# Reshaping a minibinder for a NifU N-terminal domain protein

Let's begin with the surface our binder covers. It is mostly helical, with a phenylalanine and a leucine offering hydrophobic footholds among arginines, a lysine and an aspartate. Neighbouring stretches of chain add a serine, another leucine and a histidine. This surface belongs to our target, the NIF system FeS cluster assembly NifU N-terminal domain-containing protein from Mesomycoplasma.

Here is the target sequence, which may be one domain of that protein: MYKDFSKRRDIILSSNKKFNEKKRICLTKNSQINENCDDRASLDLEIFEKKIEKIQFCASGCSLLIASCYLFEKILIKKTINQVKILLDKYEKMINFQEIIPELDSLNALVMVKNHPNRLVCVNIPVKLLKNQLGNYEKNQN

And here is the starting minibinder, 68 residues long: QPPLKFSEEYEETGKVDRGFFEMMLDEFLEEHPDHKEARELYREFKKSGRPSLDQAREFDRFFDENSQ

This is the structural model for those sequences.
């Protein structure tokens, strides 16, 4: 697992590179901020027929924040809301139990982040943003 | 494409993220507690706000030599 340091390094660094190659303009102004490091992110989410039609993070801060934002975009696009909820639950389990979950694909590069408590806040910012917007969506549907 | 390294991040952006570098160096030292060069890098790195290009190259070399 972490015997493959080069793979984990590559996933995080390439995610940052790809995230930053695209100029991003997010319309949603609600951001999450990490007080301990100048991490900041917001999320634009569009749902059509209960599927993620558009997902875009705008973020600045540490490499782990940026990588997690990018990797969530890649894995969640075109997923149903129920699939998103299942993946978010698996992500929390992967981090909390430090256990690889194959369905998480490249997000598994974050499996050891719990050993670094200051980094936990960074990699959970996308989860908080997603849960907030999914909660608002479901509230407005009923 | 070849895997990206810390030195390449530095060459492309002018910096390496301190937090991620530190995290990977901590994990490397946990797996290689007798690695003297990595311990020295850790001490030198703690004196600065972020890794230098030379430090990024040095850490990348440790991965190349000890990833197998």
């Amino acid at each position: 697992m972490y015997k493959d340091f080069s793979k984990r390094r590559d996933i995080i660094l390439s995610s940052n590179k790809k995230f930053n190659e695209k100029k991003r303009i997010c319309l949603t102004k609600n951001s999450q901020i990490n007080e301990n490091c100048d991490d900041r992110a917001s999320l634009d989410l569009e749902i059509f027929e209960k599927k993620i039609e558009k997902i875009q993070f705008c973020a600045s801060g540490c490499s782990l924040l940026i990588a997690s934002c990018y990797l969530f975009e890649k894995i969640l696009i075109k997923k149903t809301i129920n699939q998103v909820k299942i993946l978010l639950d698996k992500y929390e389990k992967m981090i909390n139990f430090q256990e690889i979950i194959p369905e998480l694909d490249s997000l598994n590069a974050l499996v050891m982040v719990k050993n670094h408590p200051n980094r936990l806040v960074c990699v959970n910012i996308p989860v908080k943003l997603l849960k907030n917007q999914l909660g608002n969506y479901e509230k407005n549907q009923n | 494409q070849p895997p990206l390294k810390f030195s390449e991040e530095y060459e492309e952006t002018g910096k390496v993220d301190r937090g991620f570098f530190e995290m990977m160096l901590d994990e490397f030292l946990e797996e290689h507690p007798d690695h003297k060069e990595a311990r020295e890098l850790y001490r030198e790195f703690k004196k600065s706000g972020r890794p230098s290009l030379d430090q990024a190259r040095e850490f990348d070399r440790f991965f190349d030599e000890n990833s197998q």

Every structure and binding outcome we discuss is a model's prediction, and none has been measured in an experiment.

At the outset, the binder's opening loop and first helix lie along target R9, D10, L13 and K17. Its second helix sets F20, M23 and M24 against the target, while binder E27 and D60 form salt bridges with target R8 and R9, respectively. We compare each candidate with the best design so far, which we call the baseline. Mutations are always in the binder.

## L4Y/E9Y

We start with L4Y/E9Y, and predicted binding is stronger. In the opening loop, Y4 keeps the leucine's backbone hydrogen bonds to target R9 and D10 and its packing on L13, S14 and K17, and now leans on target D10 too. In helix 1, the glutamate touches only target L13, whereas Y9 also reaches target N16 and K17. Broad rings with polar tips plausibly suit this mixed surface, though we cannot divide the credit. This becomes our baseline.

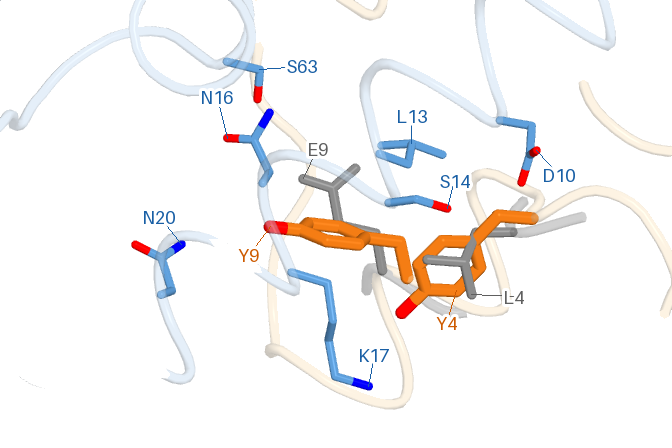
L4Y/E9Y beside target D10, L13, S14, N16 and K17, with old side chains gray, new ones orange and target residues blue. Throughout, dashed lines are the polar contacts of just the one model drawn; some don't hold up in repeat predictions, and the text doesn't count them.

## F6V/M24I

With F6V/M24I, the binder is predicted to bind more weakly. F6, in helix 1, rests on target R9 and L13; the shorter valine only grazes that arginine. In helix 2, isoleucine keeps the methionine's contact with target F5. Binder D17 gains hydrogen bonding to target S63, but binder D60 loses its salt bridge. Poorer coverage of target R9 is a reasonable explanation, and we keep the baseline.

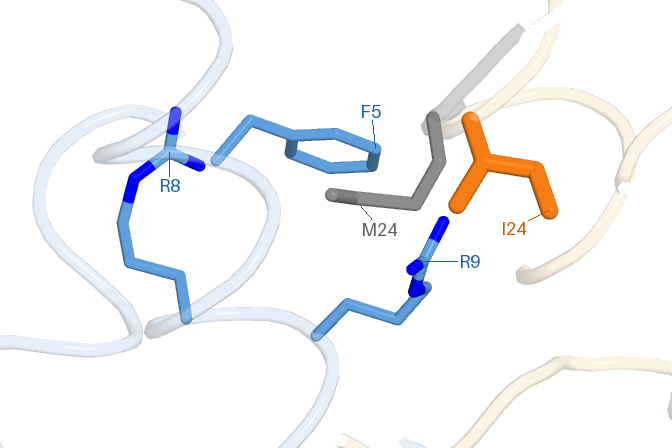
M24I with target F5, R8 and R9.

## F20M/M24L

Next comes F20M/M24L, which is far less likely to bind, by the model. Both positions sit in helix 2, where F20 spans target I12, L13, S63 and L64, and M24 meets target F5. The candidate cannot be placed reliably, so we have no new contacts to read. Perhaps flexible methionine fills that hydrophobic patch less well than a ring, but the branched leucine could also be responsible. Neither is kept.

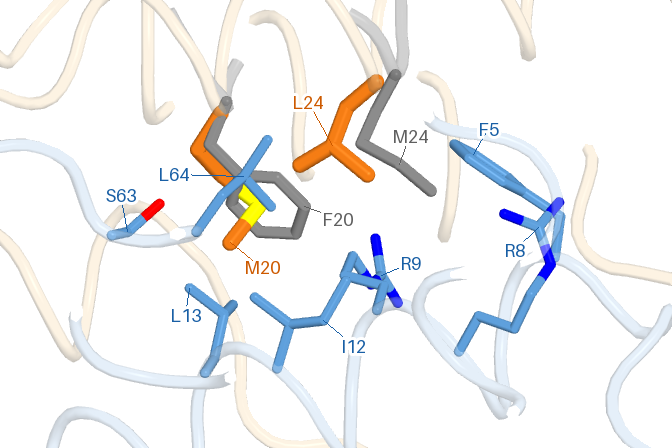
F20M/M24L among target F5, I12, L13, S63 and L64.

## Y9S/M23S/D26L/E27Y

Together, Y9S/M23S/D26L/E27Y are expected to hurt binding badly. In the baseline, Y9 covers target L13, N16 and K17. Along helix 2, M23, D26 and E27 all meet target H116, with M23 also touching target L64 and E27 pairing with target R8. No dependable arrangement emerges for the candidate. We can only infer a cost from shrinking side chains to serine, removing acids beside a basic patch, or both. The baseline stands.

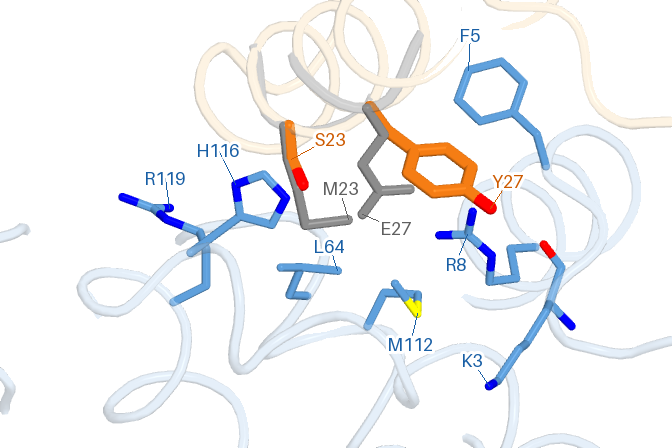
E27Y and M23S, laid onto the earlier design's pose, near target R8, L64, M112 and H116.

## K5T/E27D

The pair K5T/E27D is predicted to boost binding. Threonine in the opening loop touches target R9 as lysine does, but without putting a positive charge beside it. In helix 2, the shorter D27 preserves the salt bridge to target R8 and the hydrogen bond to target H116, while its packing shifts from target M112 to F5 and H116. Binder M24 also picks up target R9. Less repulsion or a snugger acid might explain the gain, and we carry both mutations forward.

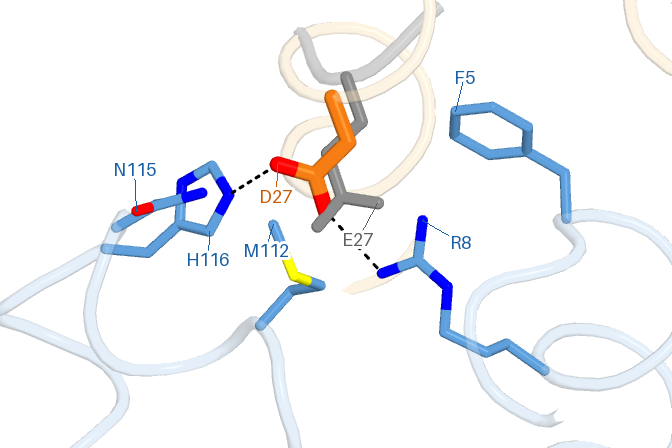
E27D with target F5, R8, M112 and H116.

## Y4Q/T5E

For Y4Q/T5E, predicted binding is weaker. Glutamine retains the loop's backbone hydrogen bonds, but gives up the tyrosine's packing on target D10 and K17, along with a hydrogen bond to that lysine. E5 lies against target R9 like the threonine, with no salt bridge despite the opposite charges. The missing ring may be the cost, and we keep Y4 and T5.

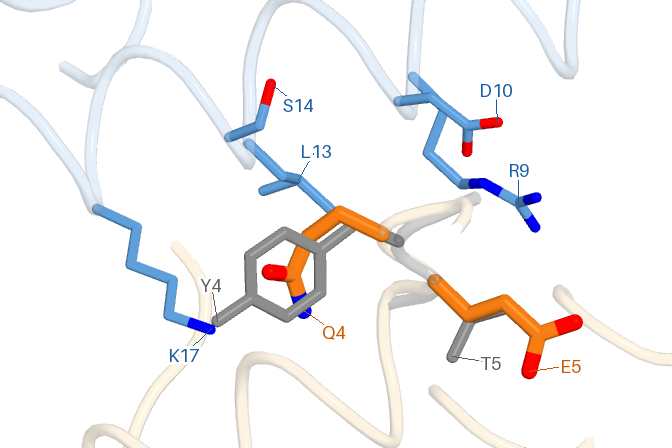
Y4Q/T5E alongside target R9, D10, L13, S14 and K17.

## F28W/D60E

Now take F28W/D60E, which is predicted to diminish binding sharply. Tryptophan in helix 2 still meets target F5, and glutamate in helix 4 still pairs with target R9. Elsewhere, binder D27 loses target F5, and binder D17 exchanges contact with target C62 for a hydrogen bond to target S63. These modest shifts do not explain so large a drop. We set the candidate aside.

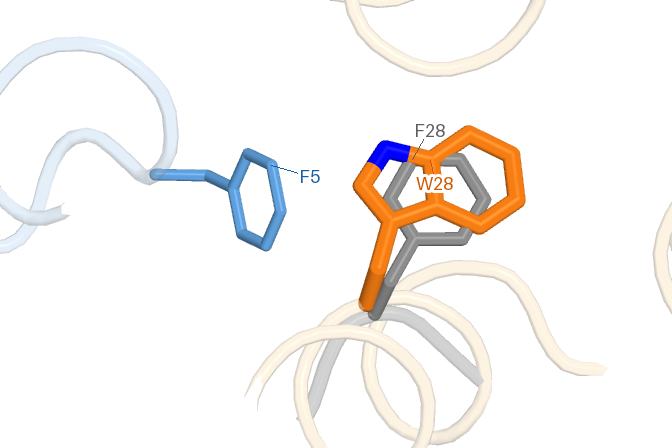
F28W next to target F5.

## G19D/D60Y

By the model, G19D/D60Y makes binding much less likely. G19, in helix 2, only brushes target R119, so an acid there seems chemically reasonable. Tyrosine at 60, however, cannot reproduce the salt bridge to target R9. That loss or crowding at either site could matter, but the candidate's placement is too uncertain to tell us. Neither mutation stays.

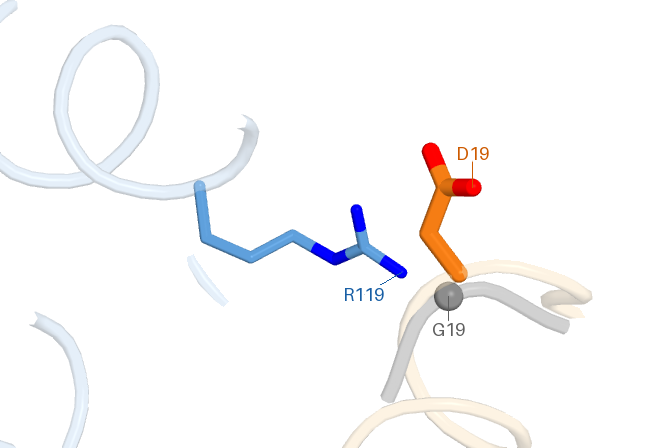
G19D near target R119.

## F6W/D17Y

The F6W/D17Y candidate is predicted to bind more weakly. Tryptophan keeps the phenylalanine's contacts with target R9 and L13. In the loop before helix 2, residue 17 moves from target C62 and S63 to target L13, N16 and S63. Meanwhile, binder Y9 loses target N16, and binder F20 loses target S63. The new tyrosine seems to compete with its own neighbours for the same surface. Our baseline is unchanged.

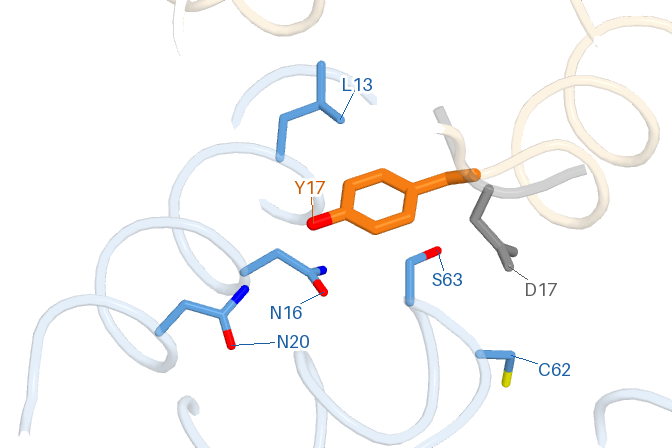
D17Y amid target L13, N16, C62 and S63.

## Y4N/Y9I/D17W/D60E

With Y4N/Y9I/D17W/D60E, predicted binding is far weaker. This removes the tyrosines covering target L13 and K17, puts a bulky ring where aspartate meets target C62 and S63, and lengthens the acid facing target R9. Any of these might contribute, and without a trustworthy bound structure we cannot choose among them. We drop all four.

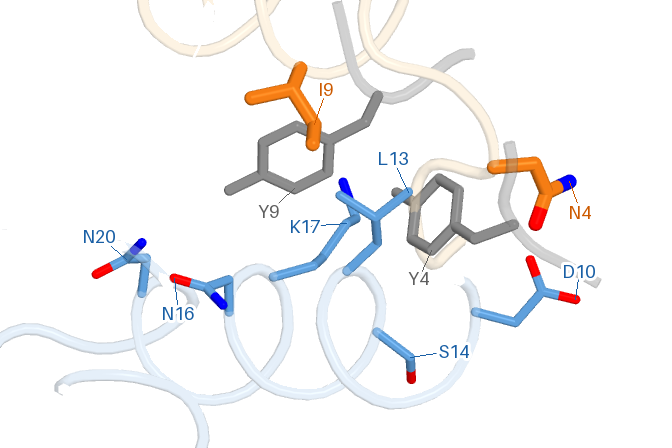
Y4N and Y9I with target D10, L13, S14, N16 and K17.

## Y9M/G19E/D27E/E31F

The combination Y9M/G19E/D27E/E31F is expected to hurt binding greatly. In helix 2, E19 now reaches target R119, and F31 touches target F5 as the glutamate does. But M9 lets go of target K17, and E27 loses target H116 while keeping its salt bridge. The opening loop also loses its backbone hydrogen bonds to target R9 and D10, although it carries no new mutation. That suggests a disturbance spreading across the interface, and we stay with the baseline.

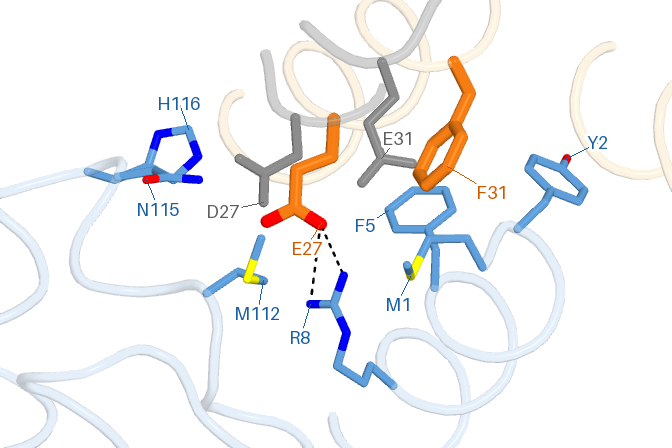
D27E and E31F near target F5, R8, M112 and H116.

## Y4D/D17L

What about Y4D/D17L? It is predicted to bind much more weakly. Binder D4 makes a salt bridge with target K17 and a hydrogen bond to target S14, yet forfeits the backbone hydrogen bonds and most of the tyrosine's packing. Binder L17 leaves target C62 for L13 and N16, and binder F20 again loses target S63, though it gains target R9. The new charge pair apparently cannot cover these losses, so we pass on this candidate.

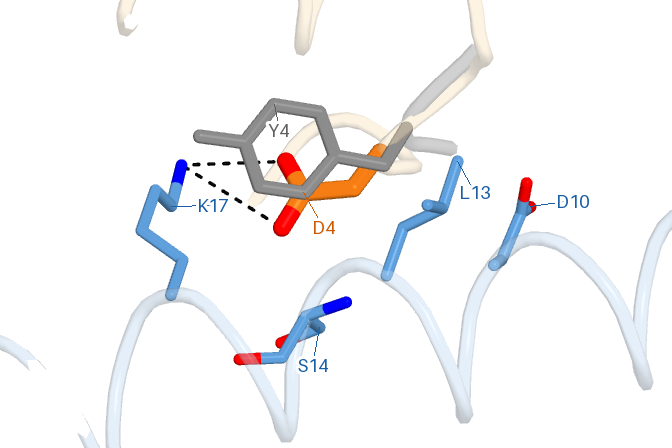
Y4D beside target D10, L13, S14 and K17.

## M24V/D60A

Predicted binding falls steeply with M24V/D60A. In the baseline, the long M24 side chain lies against target F5, R8 and R9, and binder D60 pairs with that same R9. Valine has less reach, and alanine has no charge. The model settles on no convincing complex, so lost support around this arginine remains an inference. We retain M24 and D60.

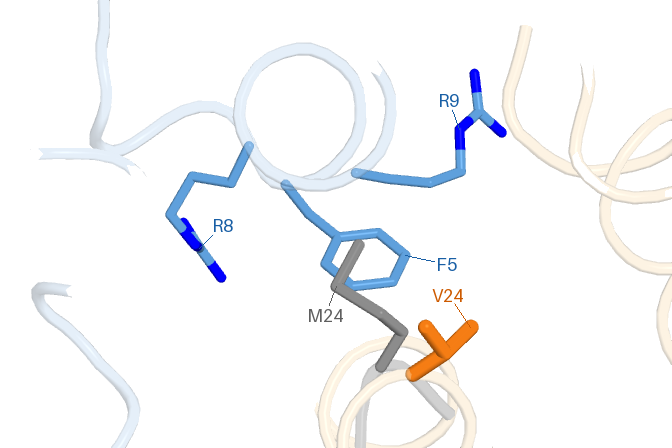
M24V facing target F5, R8 and R9.

## Y4N/F6D

Turning to Y4N/F6D, we find a candidate far less likely to bind, by the model. It removes rings from the opening loop and helix 1 that both cover target L13. Its bound position is unresolved, but small polar side chains would probably be poor partners for that leucine, even with target R9 nearby to attract the aspartate. Both rings stay in the baseline.

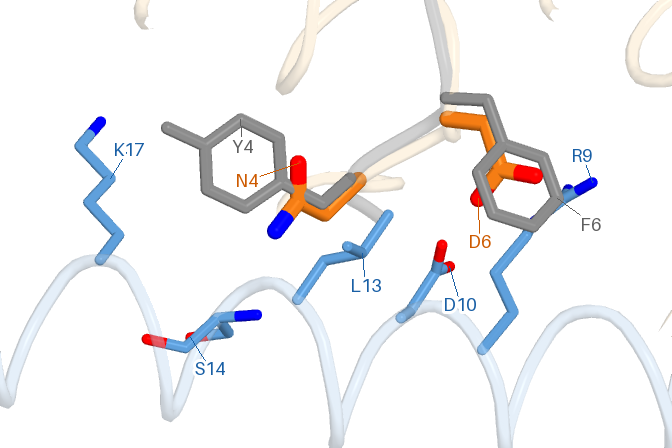
Y4N/F6D with target R9, D10, L13, S14 and K17.

## D27Q/F63E

D27Q/F63E leaves predicted binding about the same. Q27 replaces the salt bridge to target R8 with a hydrogen bond, and touches target M112 instead of F5 and H116. In helix 4, E63 keeps the phenylalanine's contact with target F5 and turns packing on target R9 into a salt bridge. Binder P3 and F59 also gain target S6 and F5, respectively. Gains and losses may cancel, and the baseline holds.

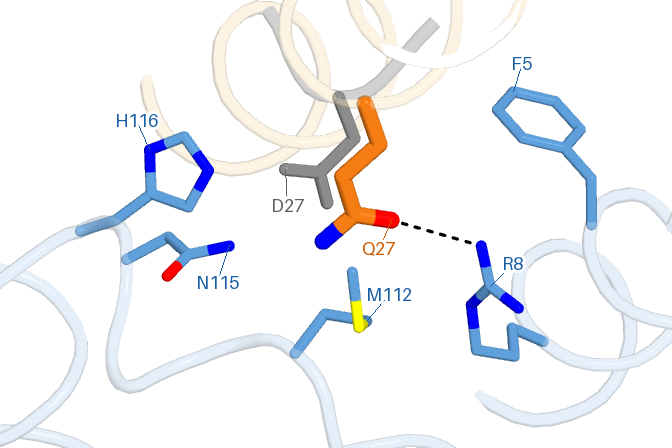
D27Q among target F5, R8, M112 and H116.

## K15S/F28L/F63L/N66H

With K15S/F28L/F63L/N66H, the binder is predicted to bind more tightly. The leucines preserve the phenylalanines' contacts, L28 with target F5 and L63 with target F5 and R9. In helix 4, H66 reaches target F5, where asparagine has no lasting contact. Beyond it, binder S67 hydrogen-bonds to the backbone of target S6, and binder Q68 makes a backbone hydrogen bond with target D4. Binder D27 loses target F5, and loop position 15 has no consistent partner before or after. Smaller side chains may let the tail settle closer, though no single mutation can claim the credit. We adopt all four.

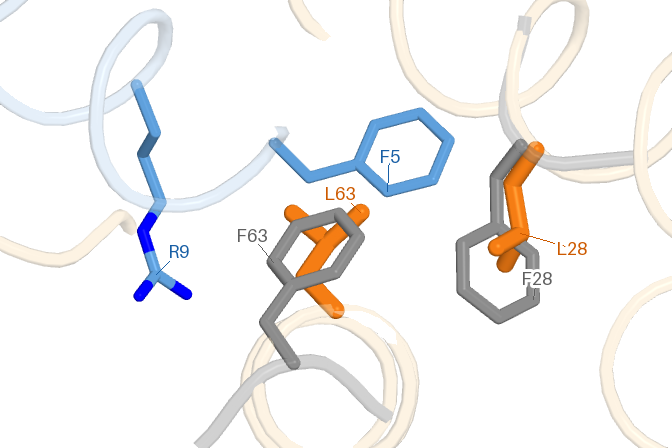
F63L and F28L beside target F5 and R9.

## D17N/M23L

For D17N/M23L, predicted binding is essentially unchanged. In the loop, asparagine keeps target S63 but loses target C62. In helix 2, leucine meets target L64 and H116 just as methionine does. These similarly sized replacements appear tolerated together, but we do not carry them forward.

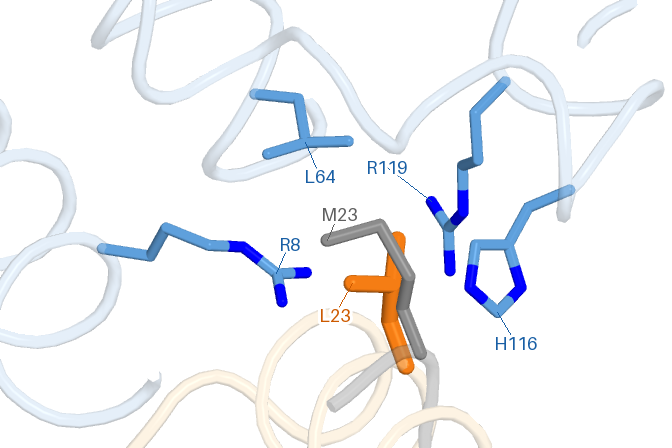
M23L with target R8, L64, H116 and R119.

## L4Y/K5T/E9Y/K15S/E27D/F28L/F63L/N66H

Our best design overall combines these eight mutations. Its predicted binding is far stronger than the starting design's, and its interface is modelled with confidence.

Here is its sequence: QPPYTFSEYYEETGSVDRGFFEMMLDDLLEEHPDHKEARELYREFKKSGRPSLDQAREFDRFLDEHSQ

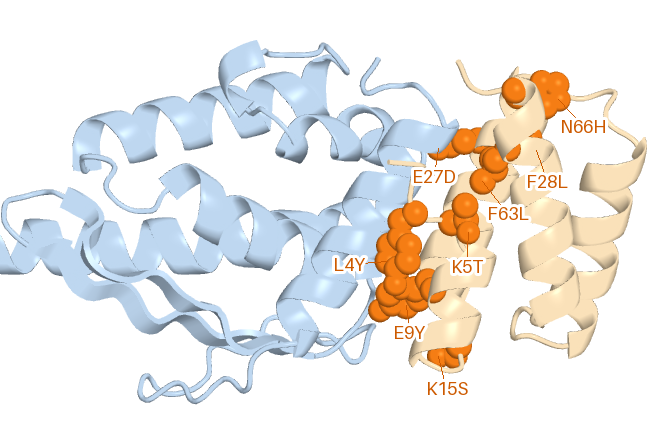
The whole final complex, with the target pale blue, the binder pale orange and side chains that differ from the start as orange spheres.

So what does this target want from a binder? Since mutations always arrive in groups, our answer for any one position is an inference.

Around target L13 and K17, the predictions favor aromatic coverage: tyrosines at binder positions 4 and 9 and phenylalanine at 6, with the loop backbone hydrogen-bonded to target R9 and D10. A neutral threonine fits at binder position 5. In helix 2, they favor F20 over target I12 and L64, a long methionine at 24, and methionine or leucine at 23. Around target F5, they favor leucines at binder 28 and 63 together with histidine at 66.

For target R8 and R9, the favored partners are short acids, binder D27 and D60. Position 27 has some latitude, since glutamine is tolerated alongside F63E, whereas every candidate replacing D60 fares far worse in the predictions, even with glutamate.

Finally, the predictions argue against trading away the rings at binder 4, 6, 9 and 20, putting branched side chains at 24, or adding bulky hydrophobic ones at 17, where a small polar residue appears to leave its neighbours room to reach the target.